Designing a minibinder against a Phaeodactylibacter N-acetyltransferase domain

The target is an N-acetyltransferase domain-containing protein from Phaeodactylibacter, and the sequence used here may be just one domain of it.

Target sequence: MKVRHKSSGELIEARVEPVEGKDWANIEKNNAFQFDWTLEKRHETYKVRLDSDEEILGLISFKDIPGEFRIHICLIEVNRRDVGRKKRYDHLAGCLLAFACEQSFKRDYEGYVSLRPKTELIGHYVSKYGFRQLGKNLFVELADAERLINEYLNNGR

The site spans G67 to R70, where a helix meets a strand, the loop from D108 to Y112 with nearby S114, and the strands and loops from R132 to L142. It mixes aromatic and aliphatic surfaces with charged side chains and exposed backbone.

The starting binder has 63 residues: MTLKEFAREIRKVFRSRGPDSGVFLQILDDKSYKLLTISGKEITISRSEYNKDKLIKKIEETQ

Here is the predicted structure of the unmutated complex.
């Protein structure tokens, strides 16, 4: 997958990996993330980083709900340095969302991924990532999930 | 039919009602699901008593 260096427009190789024991100390030590990620140790937790660098640029946690055939996103956050107009890299959240979609297909859930965002963020997920609203949850599946994978993991390939 | 096949069948039936149709399957018990629809309605179904035409009629009745 690739993230976009905003100032140059260059696409840079990135990867999503499980958060490891040493990563938890780094997440807690530096002030890169606003939320308390130690609570997410009980869930499947992944980081996005550049291939060439160990800095954690974003985090996602999700639950596997096999009886309901979906992945449910519990928390997602981009590094503070990459939020807003002075961000270094773009597409970080998109890569993490697309990774969750890929995991849903791999588990035979048809790309079904859900999340329950704060009310003020519903419009953002709907307009930017193509989520659909179902009650207080948002979801993607099939073609919507494939579109995220194609845009962020495959970079239009 | 397996649970996986059942979930796929339910989603397929809802998708056949239109491109914007969606459904959440919520476990109600070991044999049944509560289906939450985009319109906010709920349909209870059992895998052992599943009938496609009956489900379609229930979907139409809730719209």
């Amino acid at each position: 997958m690739k993230v976009r260096h905003k100032s140059s427009g260059e696409l840079i190789e990135a990867r999503v990996e499980p958060v490891e024991g040493k990563d938890w100390a780094n997440i807690e030590k530096n002030n890169a993330f606003q939320f308390d990620w130690t609570l997410e140790k009980r869930h499947e937790t992944y980081k996005v980083r550049l291939d060439s660098d160990e800095e954690i640029l974003g985090l996602i946690s999700f639950k596997d709900i096999p009886g309901e055939f979906r992945i449910h996103i519990c928390l997602i956050e981009v590094n503070r340095r990459d939020v807003g107009r002075k961000k270094r890299y773009d597409h970080l959240a998109g890569c993490l969302l697309a990774f969750a979609c890929e995991q849903s297909f791999k588990r035979d859930y048809e790309g079904y991924v859900s999340l329950r965002p704060k009310t003020e963020l519903i419009g953002h997920y709907v307009s930017k990532y193509g989520f659909r609203q179902l009650g207080k949850n948002l979801f993607v599946e099939l073609a919507d999930a494939e579109r995220l994978i194609n845009e962020y993991l495959n970079n239009g390939r | 039919m397996t649970l996986k096949e059942f979930a796929r069948e339910i989603r397929k039936v809802f998708r056949s009602r239109g491109p914007d149709s969606g459904v959440f399957l919520q476990i109600l018990d070991d044999k049944s699901y509560k289906l939450l629809t985009i319109s906010g309605k709920e349909i209870t179904i059992s895998r052992s008593e599943y009938n496609k035409d009956k489900l379609i009629k229930k979907i139409e009745e809730t719209q």

Its first helix lies against the target's F69 and the acidic D108, E110 and E141. Its first strand runs past the target's E68 and Y112. Below, positions up to 63 belong to the binder, and higher numbers to the target.

All structures and binding changes described here are a computational model's predictions, not observations. Each candidate is made from the best design so far, called the parent, and compared with it.

Candidate 1. Q: What happens with S21→Y and I38→A, both in binder loops? A: The pair is computed to be strongly unfavorable. In the parent, S21 grazes the target's R132 and E141, and I38 rests on L134. The candidate has no reliable bound pose, so its contacts cannot be read. A bulky tyrosine may crowd the site, or alanine may give up useful hydrophobic surface. The starting design remains the parent.

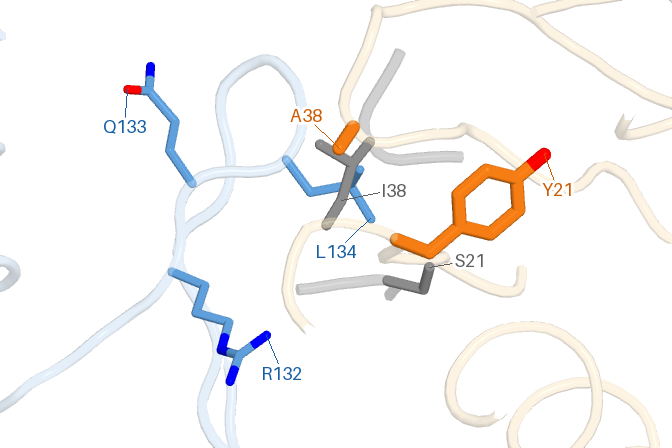
S21→Y and I38→A near target R132, Q133 and L134, with old side chains in gray, new ones in orange and target residues in blue. Dashes in these pictures mark polar contacts in a single prediction; some don't hold up in repeat predictions, and the text doesn't count them.

Candidate 2. Q: How do L25→F and Q26→E, neighbors in the first strand, fare? A: They rank far lower and are dropped. L25 originally brushes the target's E68, while Q26 packs against it. The model cannot place the new binder with confidence. Glutamate at 26 could repel E68, and phenylalanine could be too large for 25, but the two effects are not separated.

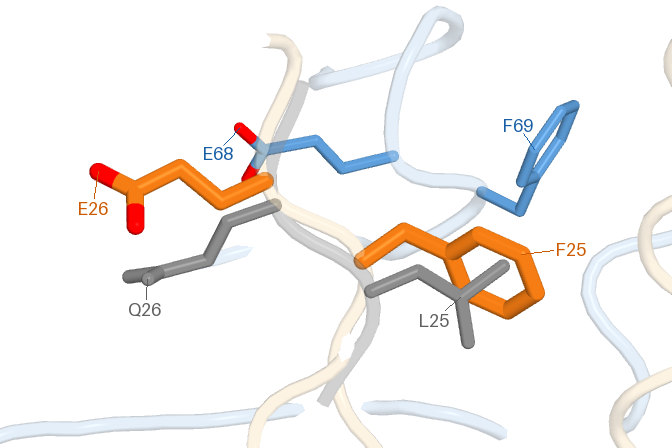
L25→F and Q26→E beside target E68 and F69.

Candidate 3. Q: What if L25→F is paired instead with the loop replacement S21→P? A: This is predicted to be very harmful, and the parent stays. Both original residues make only light contact, S21 with the target's R132 and E141 and L25 with E68, yet again no dependable pose emerges. Sharing F25 with candidate 2 casts suspicion on that ring, although proline could also distort the loop.

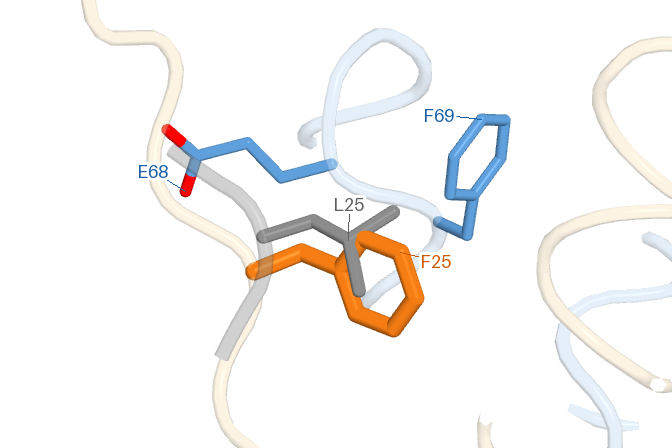
L25→F with target E68 and F69.

Candidate 4. Q: What comes of A7→V in the first helix and T37→F in the second strand? A: The candidate ranks higher and becomes the parent. Valine packs on the target's F69 as alanine does, plausibly covering more of the ring. Position 37 only skims L134, before and after. Charges also rearrange, with binder K12 taking over from R11 and R15 as the salt-bridge partner of E110. R15 gains a backbone hydrogen bond with R132, though their positive charges come close. This comparison cannot credit either replacement alone.

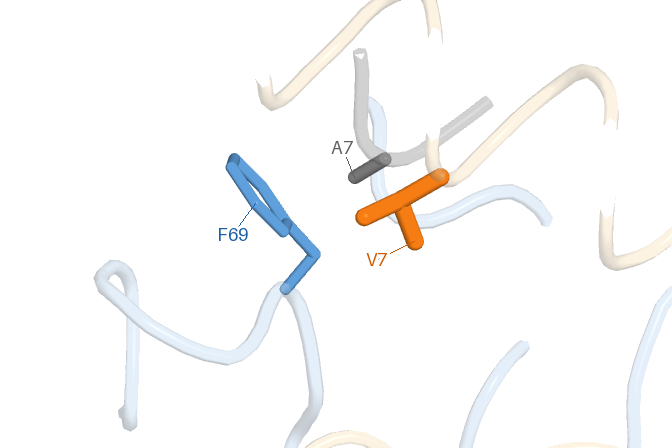
A7→V next to target F69.

Candidate 5. Q: What does F24→M do on its own in the first strand? A: It is computed to be favorable and is carried forward. Methionine packs against the same target residues as the parent's phenylalanine: R70, Y112, L134 and N137. Its flexible chain may fit this uneven surface better than a rigid ring. Elsewhere, binder R11 regains a hydrogen bond to the Y109 backbone, Q26 settles against E68, and the backbone hydrogen bond with R132 passes from R15 to S21.

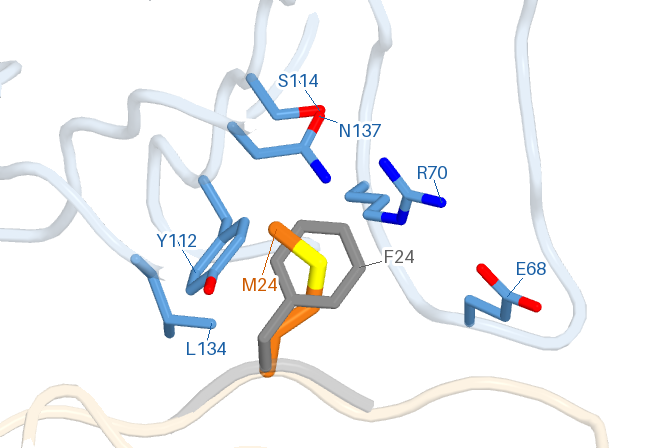
F24→M among target E68, R70, Y112, S114, L134 and N137.

Candidate 6. Q: How does the binder respond to R15→T in the first helix with L25→V in the first strand? A: It ranks much lower, so neither is kept. The parent's R15 packs on the target's R132, E141 and L142 and forms a salt bridge with D144, despite the nearby positive R132 and R147. Short, neutral threonine offers only a hydrogen bond to E141. Meanwhile, L25 packs on E68 and F69, whereas valine just grazes E68, and binder K12 loses its bridge to E110. Lost reach at either position could contribute.

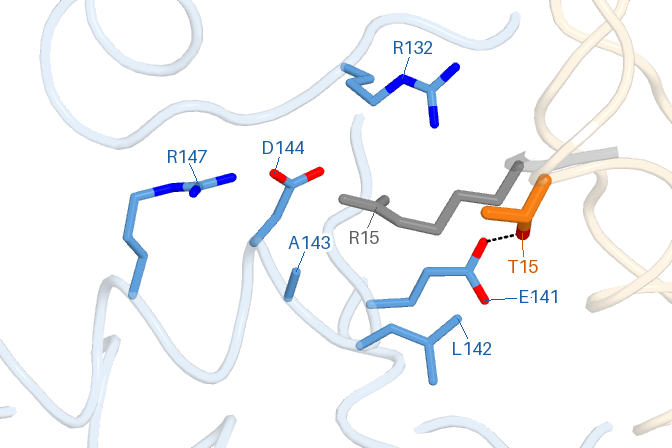
R15→T facing target R132, E141, L142, D144 and R147.

Candidate 7. Q: What is the effect of G18→K, in the loop after the first helix? A: It is predicted to be harmless, with no clear gain, and the parent is retained. Glycine lies just within reach of the target's R132, while lysine finds no lasting partner and probably faces solvent. A new hydrogen bond from binder R8 to the D108 backbone brings no evident benefit.

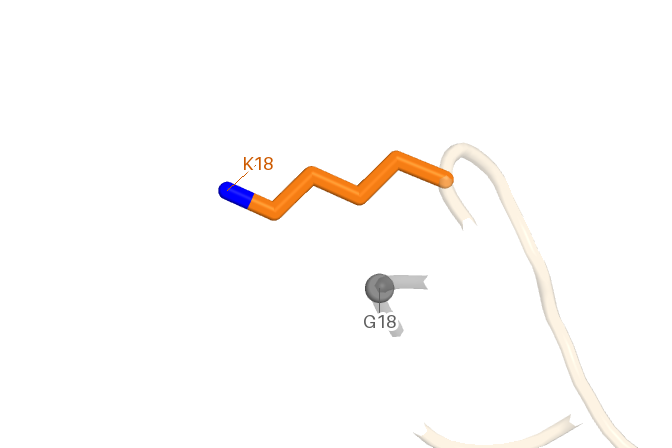
G18→K, with no target residue close enough to be drawn.

Candidate 8. Q: Where do D20→G in that loop and L25→I in the first strand leave the design? A: Together they are predicted to be helpful, giving a new parent. D20 has no stable target contact, and glycine lightly touches R132. Isoleucine trades leucine's packing on E68 and F69 for glancing contact with E68 and R70. Along the helix, L3 reaches G67, R8 bonds to the D108 backbone, and R11 replaces K12 opposite E110. R15 leaves both the repulsive R132 and the attractive D144. Glycine's flexibility or isoleucine's preference for strands may let the binder seat better, but neither is tested alone.

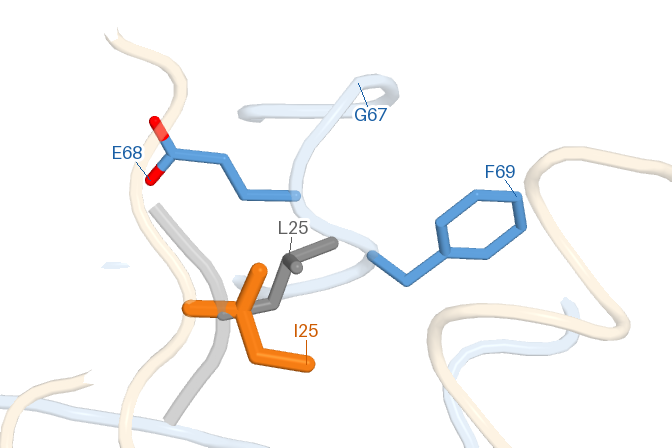
L25→I alongside target G67, E68 and F69.

Candidate 9. Q: What follows from R8→V in the first helix and M24→P in the first strand? A: The combination is computed to be highly unfavorable and is discarded. R8 forms salt bridges with the target's D108 and E110 and bonds to the D108 backbone, while M24 packs on R70 and N137. No trustworthy pose is found for the candidate. Valine cannot supply arginine's polar interactions, and proline lacks the backbone NH used in strand pairing, so either could be responsible.

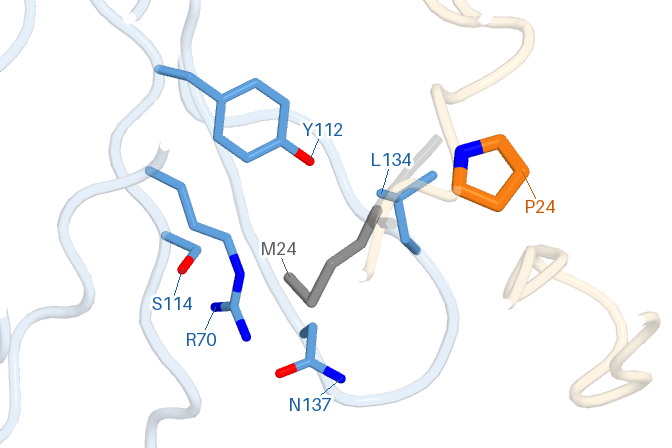
M24→P, laid onto the parent's pose, with target R70, Y112, S114, L134 and N137.

Candidate 10. Q: How do V7→W and R11→M, a helical turn apart, compare with the parent? A: They rank far lower and are not adopted. Tryptophan extends valine's contact with the target's F69 to Y109 and E110. Methionine packs on Y112, E141 and L142, but gives up arginine's salt bridge with E110 and its hydrogen bonds to the backbone of E68, F69 and Y109. Binder R8 also loses its bond to the D108 backbone. The added hydrophobic contact apparently cannot replace this polar network, and tryptophan's bulk may itself displace the helix.

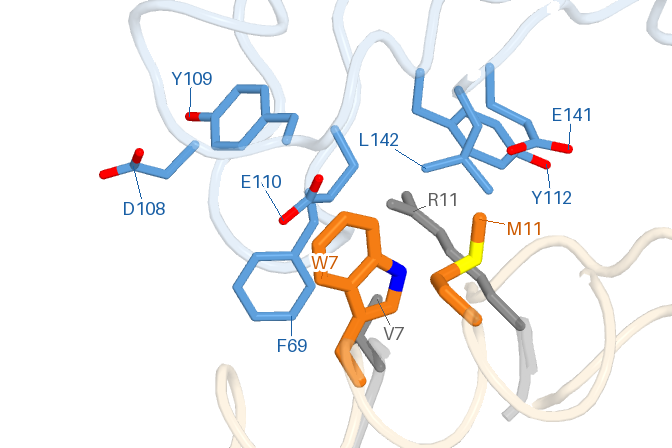
V7→W and R11→M with target F69, D108, Y109, E110, Y112, E141 and L142.

Candidate 11. Q: What about T2→D near the binder's N-terminus and V13→A in the first helix? A: These are predicted to be very harmful, leaving the parent in place. Neither position holds a steady target contact before or after. Binder R8 loses its salt bridge with D108, while M24 gains packing on L134. The contacts do not explain so large a drop, although alanine might weaken the binder's internal packing.

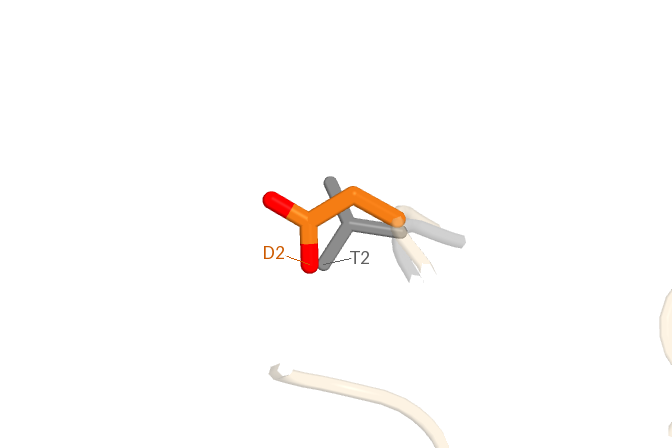
T2→D, which has no target residue near enough to show.

Candidate 12. Q: How do R17→A at the end of the first helix and I38→T in a loop turn out? A: They rank about level with the parent, which stays. Position 17 is clear of the target in both forms. I38 skims the target's Q133, L134 and G135, and threonine skims only L134. Binder G20 gains a backbone hydrogen bond with R132 as R11 loses its bridge to E110, with little net effect.

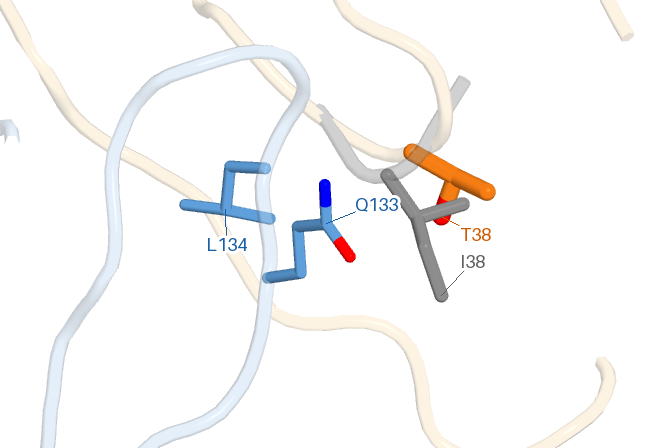
I38→T near target Q133 and L134.

Candidate 13. Q: What results from S46→E in the third strand and K54→Q in the second helix? A: The candidate is computed to be strongly unfavorable and is set aside. Neither old nor new side chains engage the target. Binder R8 loses its bond to the D108 backbone, but K4, R15 and M24 gain contacts, so the interface gives no clear explanation. Both replacements make the binder more negative, which might suit this partly acidic site poorly.

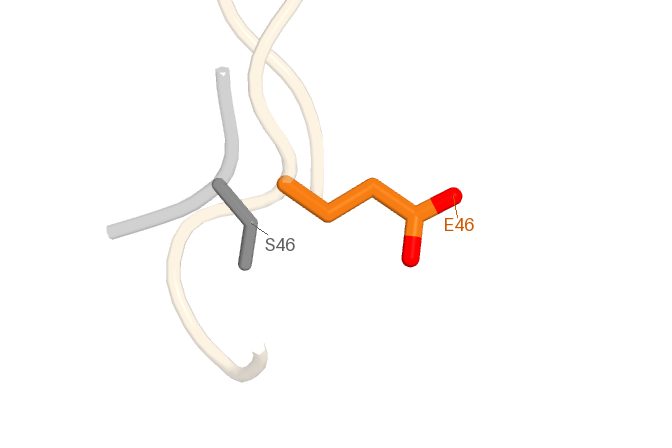
S46→E, with no target residue within drawing range.

Candidate 14. Q: What does I38→T do by itself? A: It is computed to be neutral, and the parent keeps I38. Light contact with the target's Q133, L134 and G135 again shrinks to L134 alone. This peripheral position seems to accept a polar side chain of similar shape. Comparison with candidate 12 suggests that R17→A also matters little.

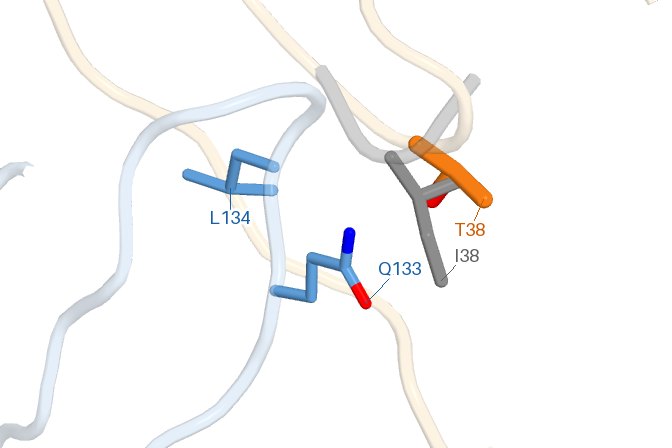
I38→T as a single replacement beside target Q133 and L134.

Candidate 15. Q: What happens when V7→A restores the starting residue in the first helix? A: The reversal is predicted to be very harmful, so valine stays. Alanine still packs on the target's F69, but L3 loses G67, R8 loses the D108 backbone, and R11 loses its bridge to E110. New contacts from binder M24, Y33 and I38 do not compensate. This single replacement shows that valine matters in this parent, perhaps because its extra bulk holds the helix in position over F69.

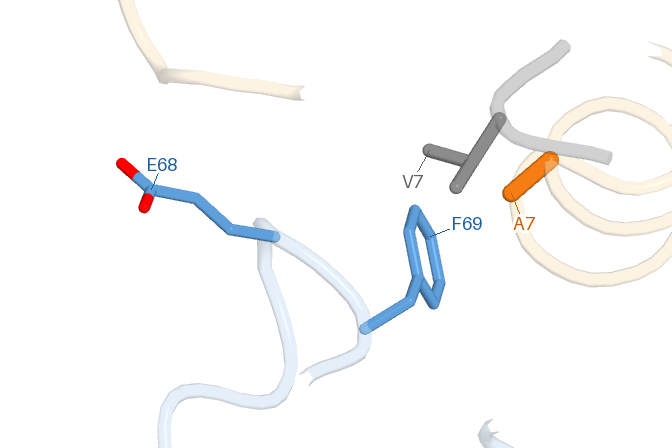
V7→A with target E68 and F69.

Candidate 16. Q: How do the adjacent helix replacements V7→Q and R8→I perform? A: They rank much lower and are rejected. V7's packing on the target's F69 and R8's bonds to D108 and E110 give way to a complex the model cannot settle on. A polar group at the aromatic ring and a hydrophobic one at the acidic loop both look mismatched, though their separate costs are unknown.

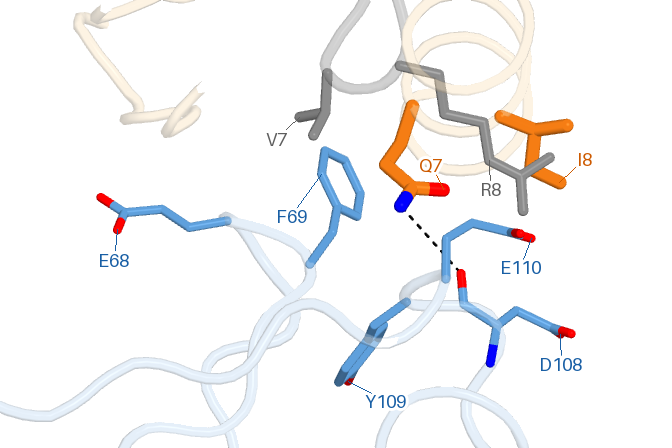
V7→Q and R8→I with target E68, F69, D108, Y109 and E110.

Candidate 17. Q: What is the result of K4→E in the first helix and L36→F in the second strand? A: The pair is computed to be unfavorable, and the parent stands. Glutamate keeps lysine's packing on the target's F69 but loses the salt bridge with D108, as does binder R8. Phenylalanine exchanges leucine's packing on N137 for a light touch on L134. R15 gains a bridge to E110 and M24 packs on Y112, without making up the loss. Repulsion from D108 is a plausible cause, but L36→F may contribute.

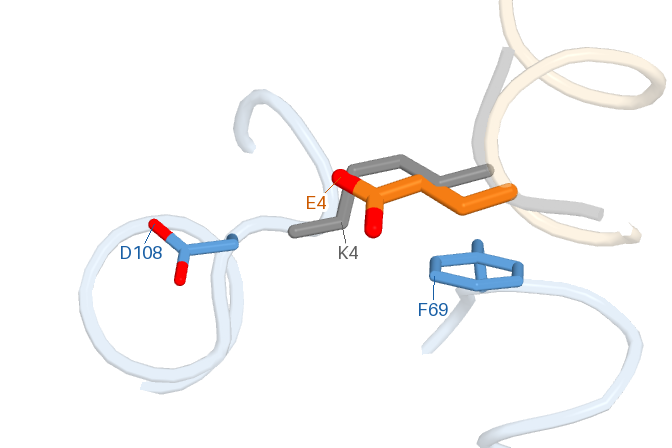
K4→E beside target F69 and D108.

The best design overall is candidate 8, which carries A7→V, D20→G, F24→M, L25→I and T37→F. It ranks far higher than the start, and its interface is predicted with confidence.

Final sequence: MTLKEFVREIRKVFRSRGPGSGVMIQILDDKSYKLLFISGKEITISRSEYNKDKLIKKIEETQ

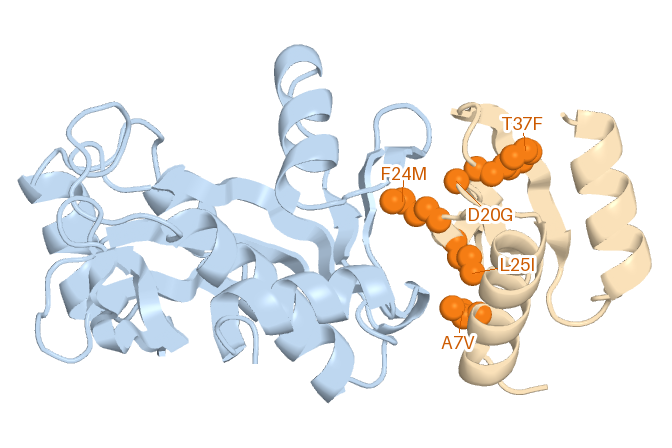
The final complex, with the target in pale blue, the binder in pale orange and side chains that differ from the start as orange spheres.

What does this target want from a binder? The predictions favor a helix that covers the target's F69 with L3, K4 and a medium-sized hydrophobic residue at 7, where valine clearly outranks alanine. They also favor long, positive side chains along that helix: K4 and R8 for D108, R8 and R11 for E110, and R15 for E141. R11 additionally bonds to the target's backbone. The support for these charges comes from contacts and paired replacements, so their individual worth is uncertain.

Along the first strand, the predictions favor flexible methionine over phenylalanine at 24, against the target's R70 and N137, and isoleucine at 25 when accompanied by glycine at 20. Binder S21, V23 and I27 make backbone hydrogen bonds with R132, Y112 and E68, while Q26 packs on E68 and L36 on N137. Positions 17, 18 and 38 tolerate alanine, lysine and threonine, respectively.

The predictions argue against designs that remove the helix's positive charges, put acids near E68 or D108, place proline at 21 or 24, or add large rings at 7, 21 or 25, though each of these is seen only alongside another replacement. Positions away from the interface also call for care, since changes there can rank far lower without touching the target.